The target is the transcription antitermination protein RfaH from Laribacter.

Target sequence: MKTVSEEKMHWYLVHTKPRQEQCALQNLQQQGYQCYLPMLATEKLRQGRLVVSEEALFPRYLFIRLGLGQSDKSWAPIRSTRGVNQLVRFGTEPARIDDGLIERLRGHDAARANPEPLFRTGERVRLTDGPFAGIEGIYQMTDGESRVMVLIEFLTRPVVARVAPGSLRKVV

Starting nanobody, numbered sequentially along the chain: QVQLQESGGGLVQAGGSLRLSCAASGSIVSEARMTWYRQAPGKQREWVATMYIAGNLDYASSVEGRFTLSRDNAKNTVYLQMNSLKPEDTAVYYCNLLYGRREYWGQGTQVTVSS

Backbone model:
Amino acid sequence: MKTVSEEKMHWYLVHTKPRQEQCALQNLQQQGYQCYLPMLATEKLRQGRLVVSEEALFPRYLFIRLGLGQSDKSWAPIRSTRGVNQLVRFGTEPARIDDGLIERLRGHDAARANPEPLFRTGERVRLTDGPFAGIEGIYQMTDGESRVMVLIEFLTRPVVARVAPGSLRKVV
Amino acid sequence: QVQLQESGGGLVQAGGSLRLSCAASGSIVSEARMTWYRQAPGKQREWVATMYIAGNLDYASSVEGRFTLSRDNAKNTVYLQMNSLKPEDTAVYYCNLLYGRREYWGQGTQVTVSS
Repeated sequence: MKTVSEEKMHWYLVHTKPRQEQCALQNLQQQGYQCYLPMLATEKLRQGRLVVSEEALFPRYLFIRLGLGQSDKSWAPIRSTRGVNQLVRFGTEPARIDDGLIERLRGHDAARANPEPLFRTGERVRLTDGPFAGIEGIYQMTDGESRVMVLIEFLTRPVVARVAPGSLRKVV
Repeated sequence: QVQLQESGGGLVQAGGSLRLSCAASGSIVSEARMTWYRQAPGKQREWVATMYIAGNLDYASSVEGRFTLSRDNAKNTVYLQMNSLKPEDTAVYYCNLLYGRREYWGQGTQVTVSS
């Protein structure tokens, strides 16, 4: 029987190329590395509908689990993996990430109920169609269906308009 | 509206395997985040595994290496393959789907692992 190495696996930090977190993840996983890319769910407009999209919680970063045992994968291919910039270091040592932090990140990820909203309460928006087209208002809330509520000024009175999300633009 | 139906639960001996299914109404599984949770009697609901919209997978440490997520977009179904089952895996397993602005839950399927 060959001796089993008891060398413990640890989490480390990978810096990816800009907007290539998924590419780096896929290529590292294809090589057999265990990786974790925490994701943030956000609302986006797509063809006038609010849809859920996902983006990296920490842009340009993902986590990789590595060990030094004889049965563990070599670290050498990581730097040359497509989408990877480098394995992050503090000084000369690879940046080791506490297991507890990874567990907490996974816990927050799993406990999340709603995506990050595209429009926030109090945000200035401009209506792009309908009877109030061109008027600016203040986003109030979604009504729980496919409509959103915007507070606008009409004849010196505040009025709540219910509009499609695609009929709004942010005023920057 | 989305409806989720879990299936594949049952009684199995320790060391055995089960495959859970979560079938969604409509062709939405490829655009949804899918999560399995479990809840044993008297305990809080516990996260088990997540499949993100892009298809990347994440597992709780208690099940990693033993459980495997997969999906079949043509059947609009997500699977949880559970191998090397232990008595502590005994729970009601729930699938959860985040699609659009809403979270959807199945009614759960019982998994019982006997020693």

All structures and binding outcomes here are predicted from models of the target–binder complex, not measured.

The first variant combines Ala54Phe in CDR2 with Arg101Lys in CDR3 and is predicted to bind worse than the starting design. The binder's Ala54 only grazes the target's Gln22 and Glu54, while Arg101 forms a salt bridge with target Glu43 and rests against Thr142. Phenylalanine may be too bulky, or lysine may reach less well, but the variant has no reliable pose and the effects cannot be separated. The starting design remains the incumbent, the best so far.

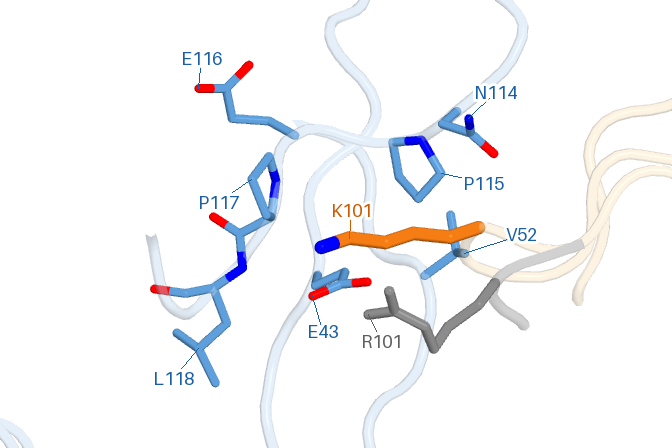
Arg101Lys overlaid on the earlier design's pose, with the old side chain gray, the new one orange and target residues, including Glu43, Val52 and Pro115, blue. Only one of the repeated predictions is pictured each time, with dashes for its possible hydrogen bonds; the description keeps to bonds found in a majority of the models.

With Asp58Asn in CDR2, predicted binding is improved. The aspartate lies against the target's Tyr36 and Arg106 and forms a salt bridge with the latter. Asparagine keeps the packing and substitutes a hydrogen bond, while binder Ile53 and Leu98 gain contact with target Val52. A neutral amide may suit this site because the helix bearing Arg106 also carries the acidic Asp109. The variant becomes the incumbent.

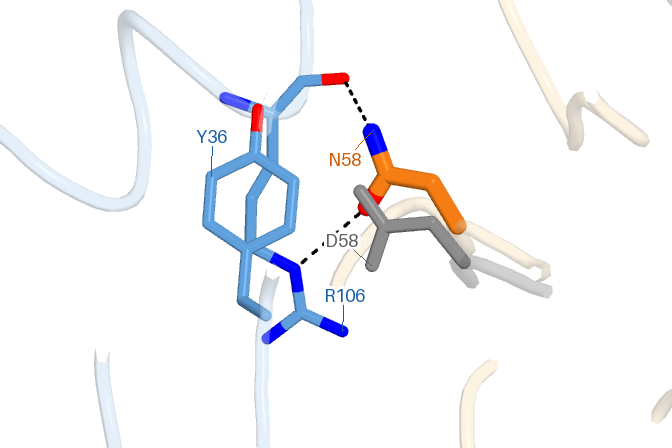
Asp58Asn beside target Tyr36 and Arg106.

Asn58Trp together with Arg101Phe underperforms the incumbent by a wide margin in silico. Neither aromatic residue is a natural substitute for the polar contact it displaces: Asn58's hydrogen bond to target Arg106, or Arg101's salt bridge with target Glu43. No dependable pose emerges to show which matters more, and both mutations are discarded.

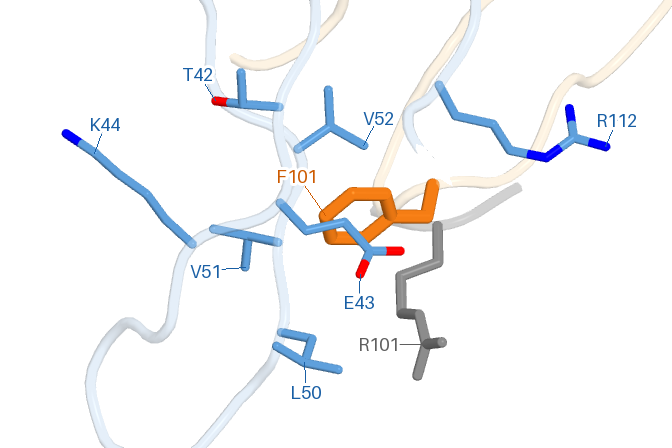
Arg101Phe overlaid on the earlier design's pose, near target Glu43, Leu50 and Val52.

The CDR2 pair Ile53Asn and Asn58Ser is predicted to bind far worse. In the incumbent, Ile53 lies along the target's Val52, Ser53 and Glu54, with a backbone hydrogen bond to Glu54. Asparagine offers less nonpolar surface there, and serine at 58 may be too short to reach target Arg106. Both explanations are tentative, since the variant cannot be placed with confidence. The incumbent stays.

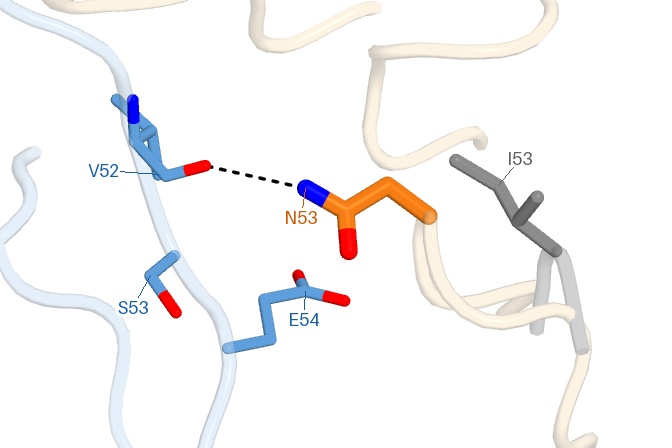
Ile53Asn beside target Val52, Ser53 and Glu54.

Ile53Met alone is predicted to improve binding. Methionine retains the packing along target Val52, Ser53 and Glu54, as well as the backbone hydrogen bond. Elsewhere, binder Arg101 gains contact with target Val51, and binder Asn58 loses its hydrogen bond to Arg106. The flexible, unbranched side chain may fit this surface more comfortably, though the contacts offer no clear explanation. Met53 joins Asn58 in the incumbent.

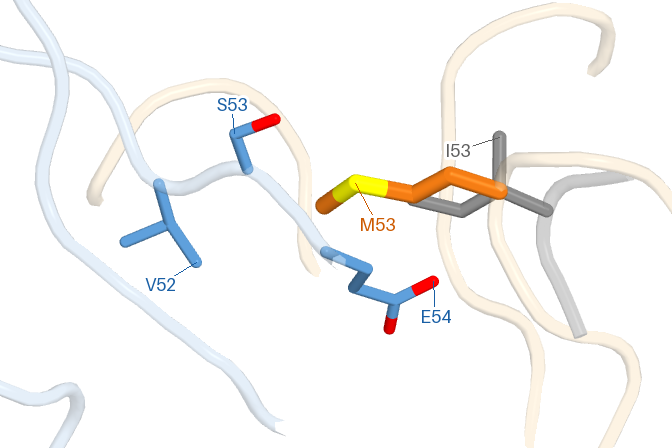
Ile53Met beside target Val52, Ser53 and Glu54.

A variant carrying Tyr52Trp and Asn56Ile, both in CDR2, outperforms the incumbent in silico. Tyr52 contacts the target's Met39, Glu54 and Asp109, hydrogen bonding to the last. Tryptophan preserves these interactions and extends to Leu40, Ala41, Arg112 and Ala113. Ile56 gives up the asparagine's hydrogen bonds to target Gln22 and the Leu37 backbone, but still packs against Gln22, Leu25 and Met39, a largely nonpolar patch.

The pose also shifts. Binder Arg33 exchanges its salt bridge with target Glu54 for packing and a hydrogen bond at the backbone of Ala113. Framework Tyr37 meets target Ala110, and Met53 leaves target Val52 and Ser53. Greater nonpolar burial plausibly explains the gain, although neither mutation can be credited alone. Both are carried forward.

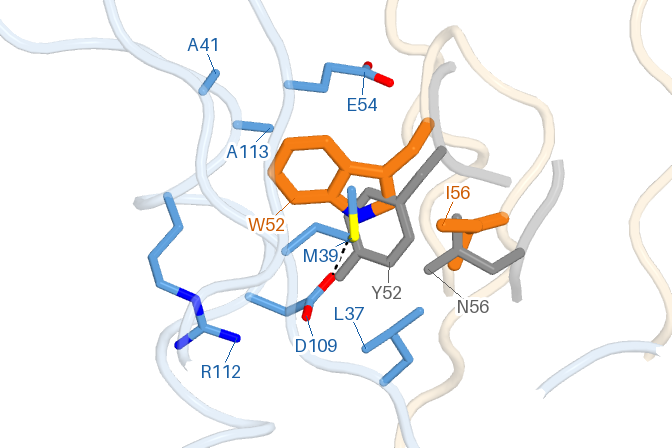
Tyr52Trp and Asn56Ile among target Leu37, Met39, Ala41, Glu54, Asp109, Arg112 and Ala113.

Predicted affinity is much lower when Arg33Ser in CDR1 is combined with Trp52Met. Serine barely reaches target Ala113, whereas arginine bonds to its backbone and also lies against Glu54. Methionine keeps contact with target Met39, Glu54 and Ala113 but loses Leu40, Ala41, Arg112 and the hydrogen bond to Asp109. Binder Ala54 and Asn58 lose hydrogen bonds too, suggesting that the smaller side chains loosen the surrounding interface. Neither is kept.

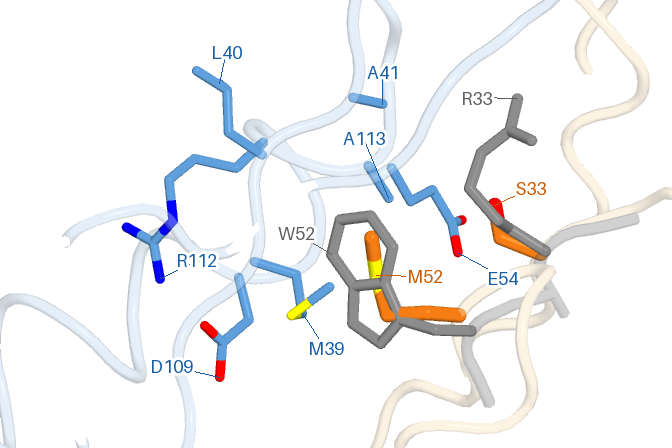
Trp52Met and Arg33Ser near target Met39, Leu40, Ala41, Glu54, Asp109, Arg112 and Ala113.

Arg101Gln leaves predicted binding essentially unchanged. The arginine forms a salt bridge with target Glu43 and packs against Pro115 and Pro117. Glutamine hydrogen bonds to Glu43 and still touches Pro117, so a positive charge appears dispensable if a polar side chain can make these contacts. The incumbent retains arginine.

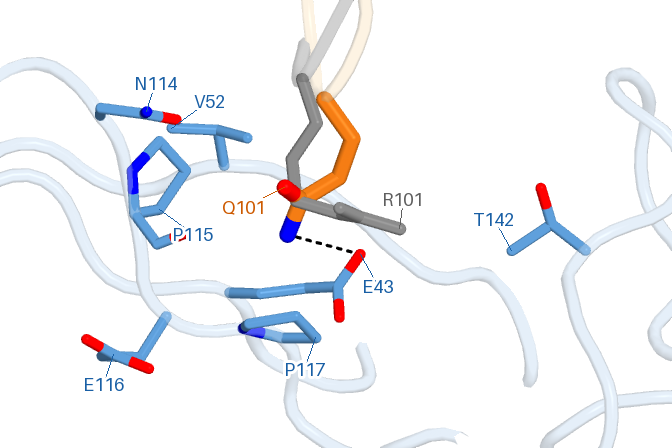
Arg101Gln near target Glu43, Pro115 and Pro117.

Glu103Gln in the binder's CDR3 is predicted to impair binding. The glutamate has no persistent target contact, whereas glutamine hydrogen bonds to target Asn114, and binder Arg101 gains bonds to Thr142 and the Gly144 backbone. However, Trp52 loses its bond to target Asp109, and binder Arg33 and Tyr37 lose their packing on Glu54 and Ala110, respectively. New contacts at the edge seem to come at the expense of the center, and the mutation is dropped.

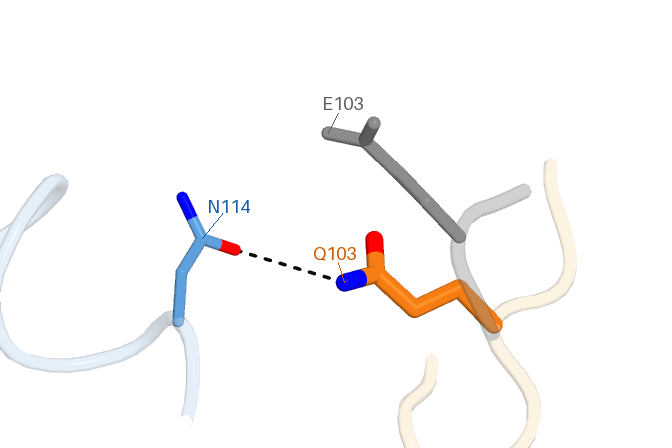
The binder's Glu103Gln beside target Asn114.

With Ile56Lys, predicted binding is sharply reduced. Lysine touches target Leu37 and Met39 but abandons Gln22 and Leu25. The backbone-mediated hydrogen bonds from binder Ala54 to Gln22 and from Asn58 to Leu37 also disappear. A long, charged side chain probably fits poorly on a patch that accommodates the compact, neutral asparagine and isoleucine. Ile56 stays.

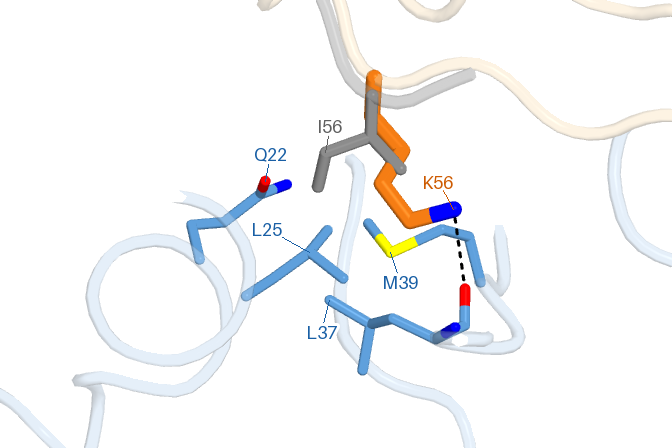
Ile56Lys near target Gln22, Leu25, Leu37 and Met39.

The CDR2 variant Tyr59Met performs about as well as the incumbent in silico. Both residues hydrogen bond to target Arg106 through their backbone, which probably explains why the side chain matters little here. Tyrosine is retained.

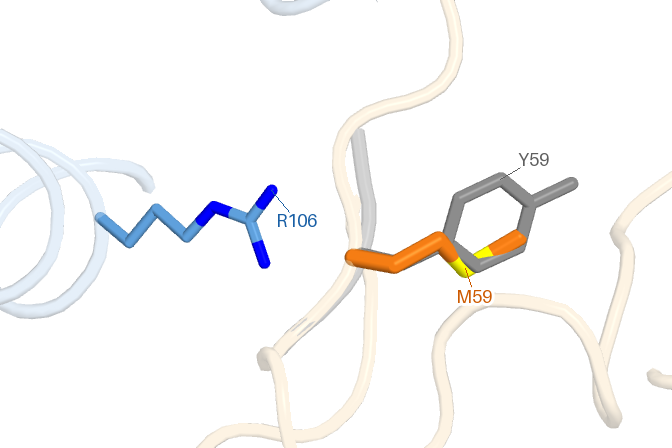
Tyr59Met beside target Arg106.

Arg101Gly is predicted to bind much worse. Glycine makes no lasting target contact, forfeiting the salt bridge with Glu43 and the packing on Pro115 and Pro117, and it may also make CDR3 more mobile. Set beside the glutamine result, this suggests that position 101 needs a side chain that reaches the target, charged or not. The incumbent is unchanged.

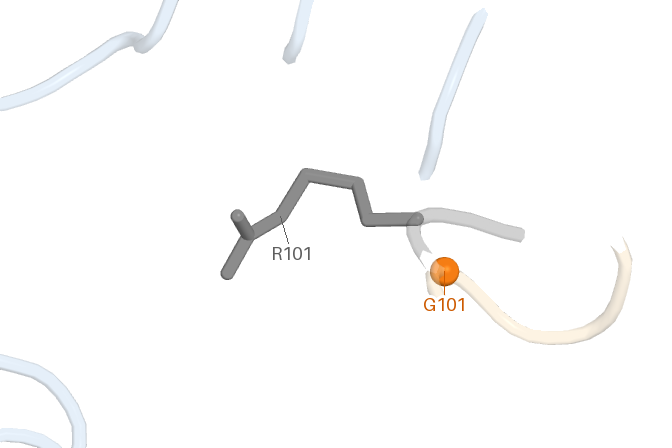
Arg101Gly, with the earlier binder overlaid on the new pose and no target residue near enough to be drawn.

Predicted affinity is far lower for Trp52Asp, which is rejected. The variant has no trustworthy pose, so the reason must be inferred from the incumbent. Aspartate would remove the broad ring spanning target Met39, Ala41 and Ala113, and put a negative charge near the target's Glu54 and Asp109.

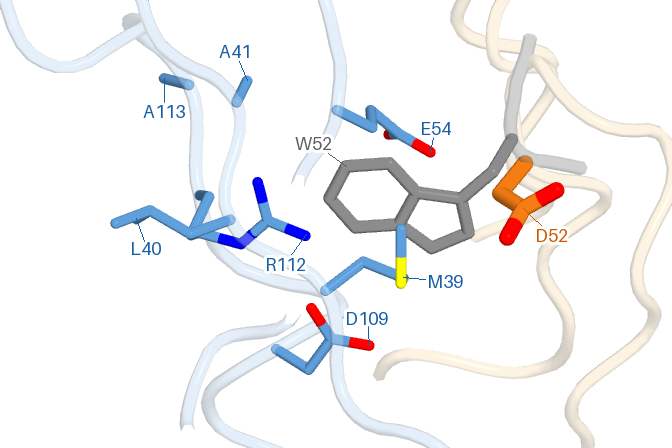
Trp52Asp among target Met39, Leu40, Ala41, Glu54, Asp109, Arg112 and Ala113.

Gly100Ala in CDR3 underperforms in silico. Glycine just brushes target Val52 and Pro115, and alanine holds no steady contact. Binder Met53, Leu98 and Arg101 gain packing, but Arg33, Tyr37 and Trp47 lose theirs on target Glu54, Ala110 and Arg106, respectively. The added methyl group may restrict the loop and alter how the binder sits. Glycine is kept.

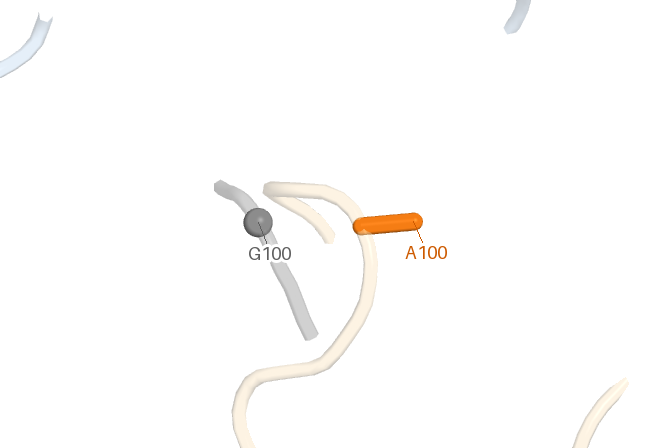
Gly100Ala, with the earlier binder overlaid on the new pose and no target residue close enough to be shown.

Arg33Gln is predicted to impair binding severely. Glutamine only skims target Glu54 and loses the arginine's packing and backbone hydrogen bond at Ala113. Binder Trp52 and Asn58 both lose their bonds to target Asp109, and Tyr37 parts from Ala110. Arginine's length, and perhaps its charge near acidic target residues, seems to hold this region together. It remains in the incumbent.

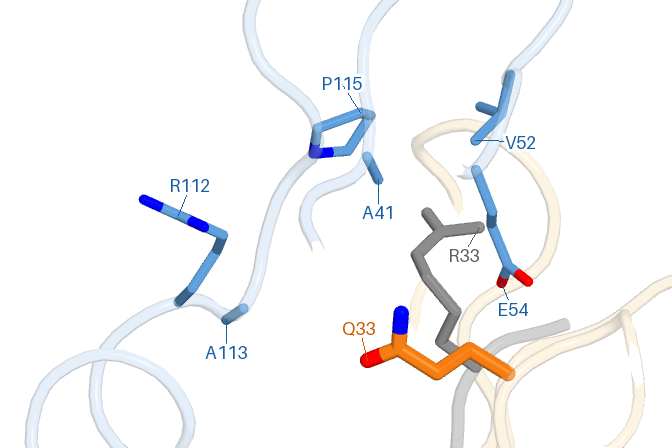
Arg33Gln near target Glu54, Arg112 and Ala113.

The combination of Arg33Tyr and Arg101Ser is predicted to bind far worse. It removes the arginine that bonds to the target's Ala113 backbone along with the one that pairs with Glu43. The result agrees with the single mutations at these positions, but no convincing pose is found and the loss cannot be apportioned. Neither mutation is adopted.

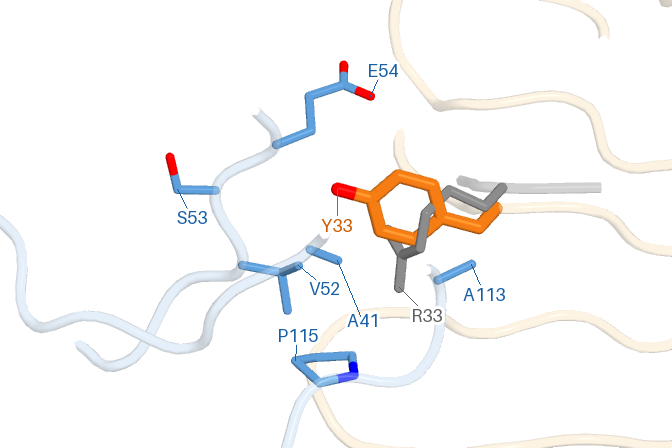
Arg33Tyr near target Val52, Glu54, Ala113 and Pro115.

The best design overall carries Tyr52Trp, Ile53Met, Asn56Ile and Asp58Asn, all in CDR2. It has a confidently modeled interface and is predicted to bind far better than the starting nanobody.

Final sequence: QVQLQESGGGLVQAGGSLRLSCAASGSIVSEARMTWYRQAPGKQREWVATMWMAGILNYASSVEGRFTLSRDNAKNTVYLQMNSLKPEDTAVYYCNLLYGRREYWGQGTQVTVSS

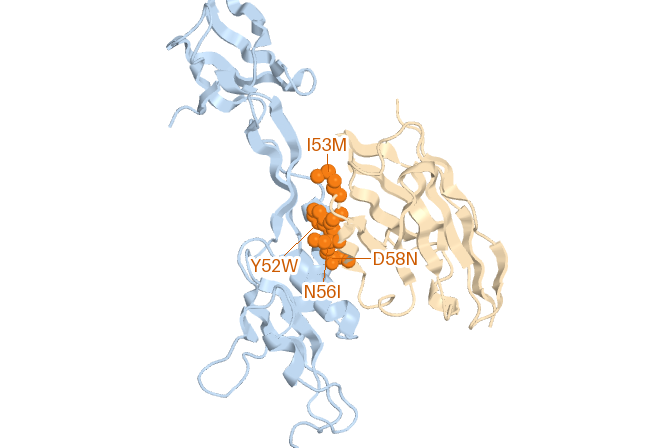
The final complex, with the target pale blue, the binder pale orange and the side chains that differ from the start as orange spheres.

Against this target, the predictions favor an interface centered on CDR2. Position 52 suits a large aromatic residue that covers target Met39, Leu40, Ala41 and Ala113 while hydrogen bonding to Asp109. Methionine is preferred to isoleucine at 53, where the backbone bonds to target Glu54. Position 56 suits a compact, uncharged residue against target Leu25 and Met39, and 58 favors a neutral amide that can bond to the Leu37 backbone and Asp109. Position 59 acts through its backbone and tolerates methionine.

Around this center, the models favor arginine at 33, reaching the target's Ala113 backbone, and arginine or glutamine at 101, reaching Glu43. Framework Tyr37 and Trp47 rest on the target helix bearing Ala110, and the binder's Gly100 and Glu103 are best retained despite making little direct contact. The predictions weigh against an acid at 52 or 58, lysine at 56, a shorter side chain at 33, glycine at 101, and peripheral contacts gained at the cost of central ones.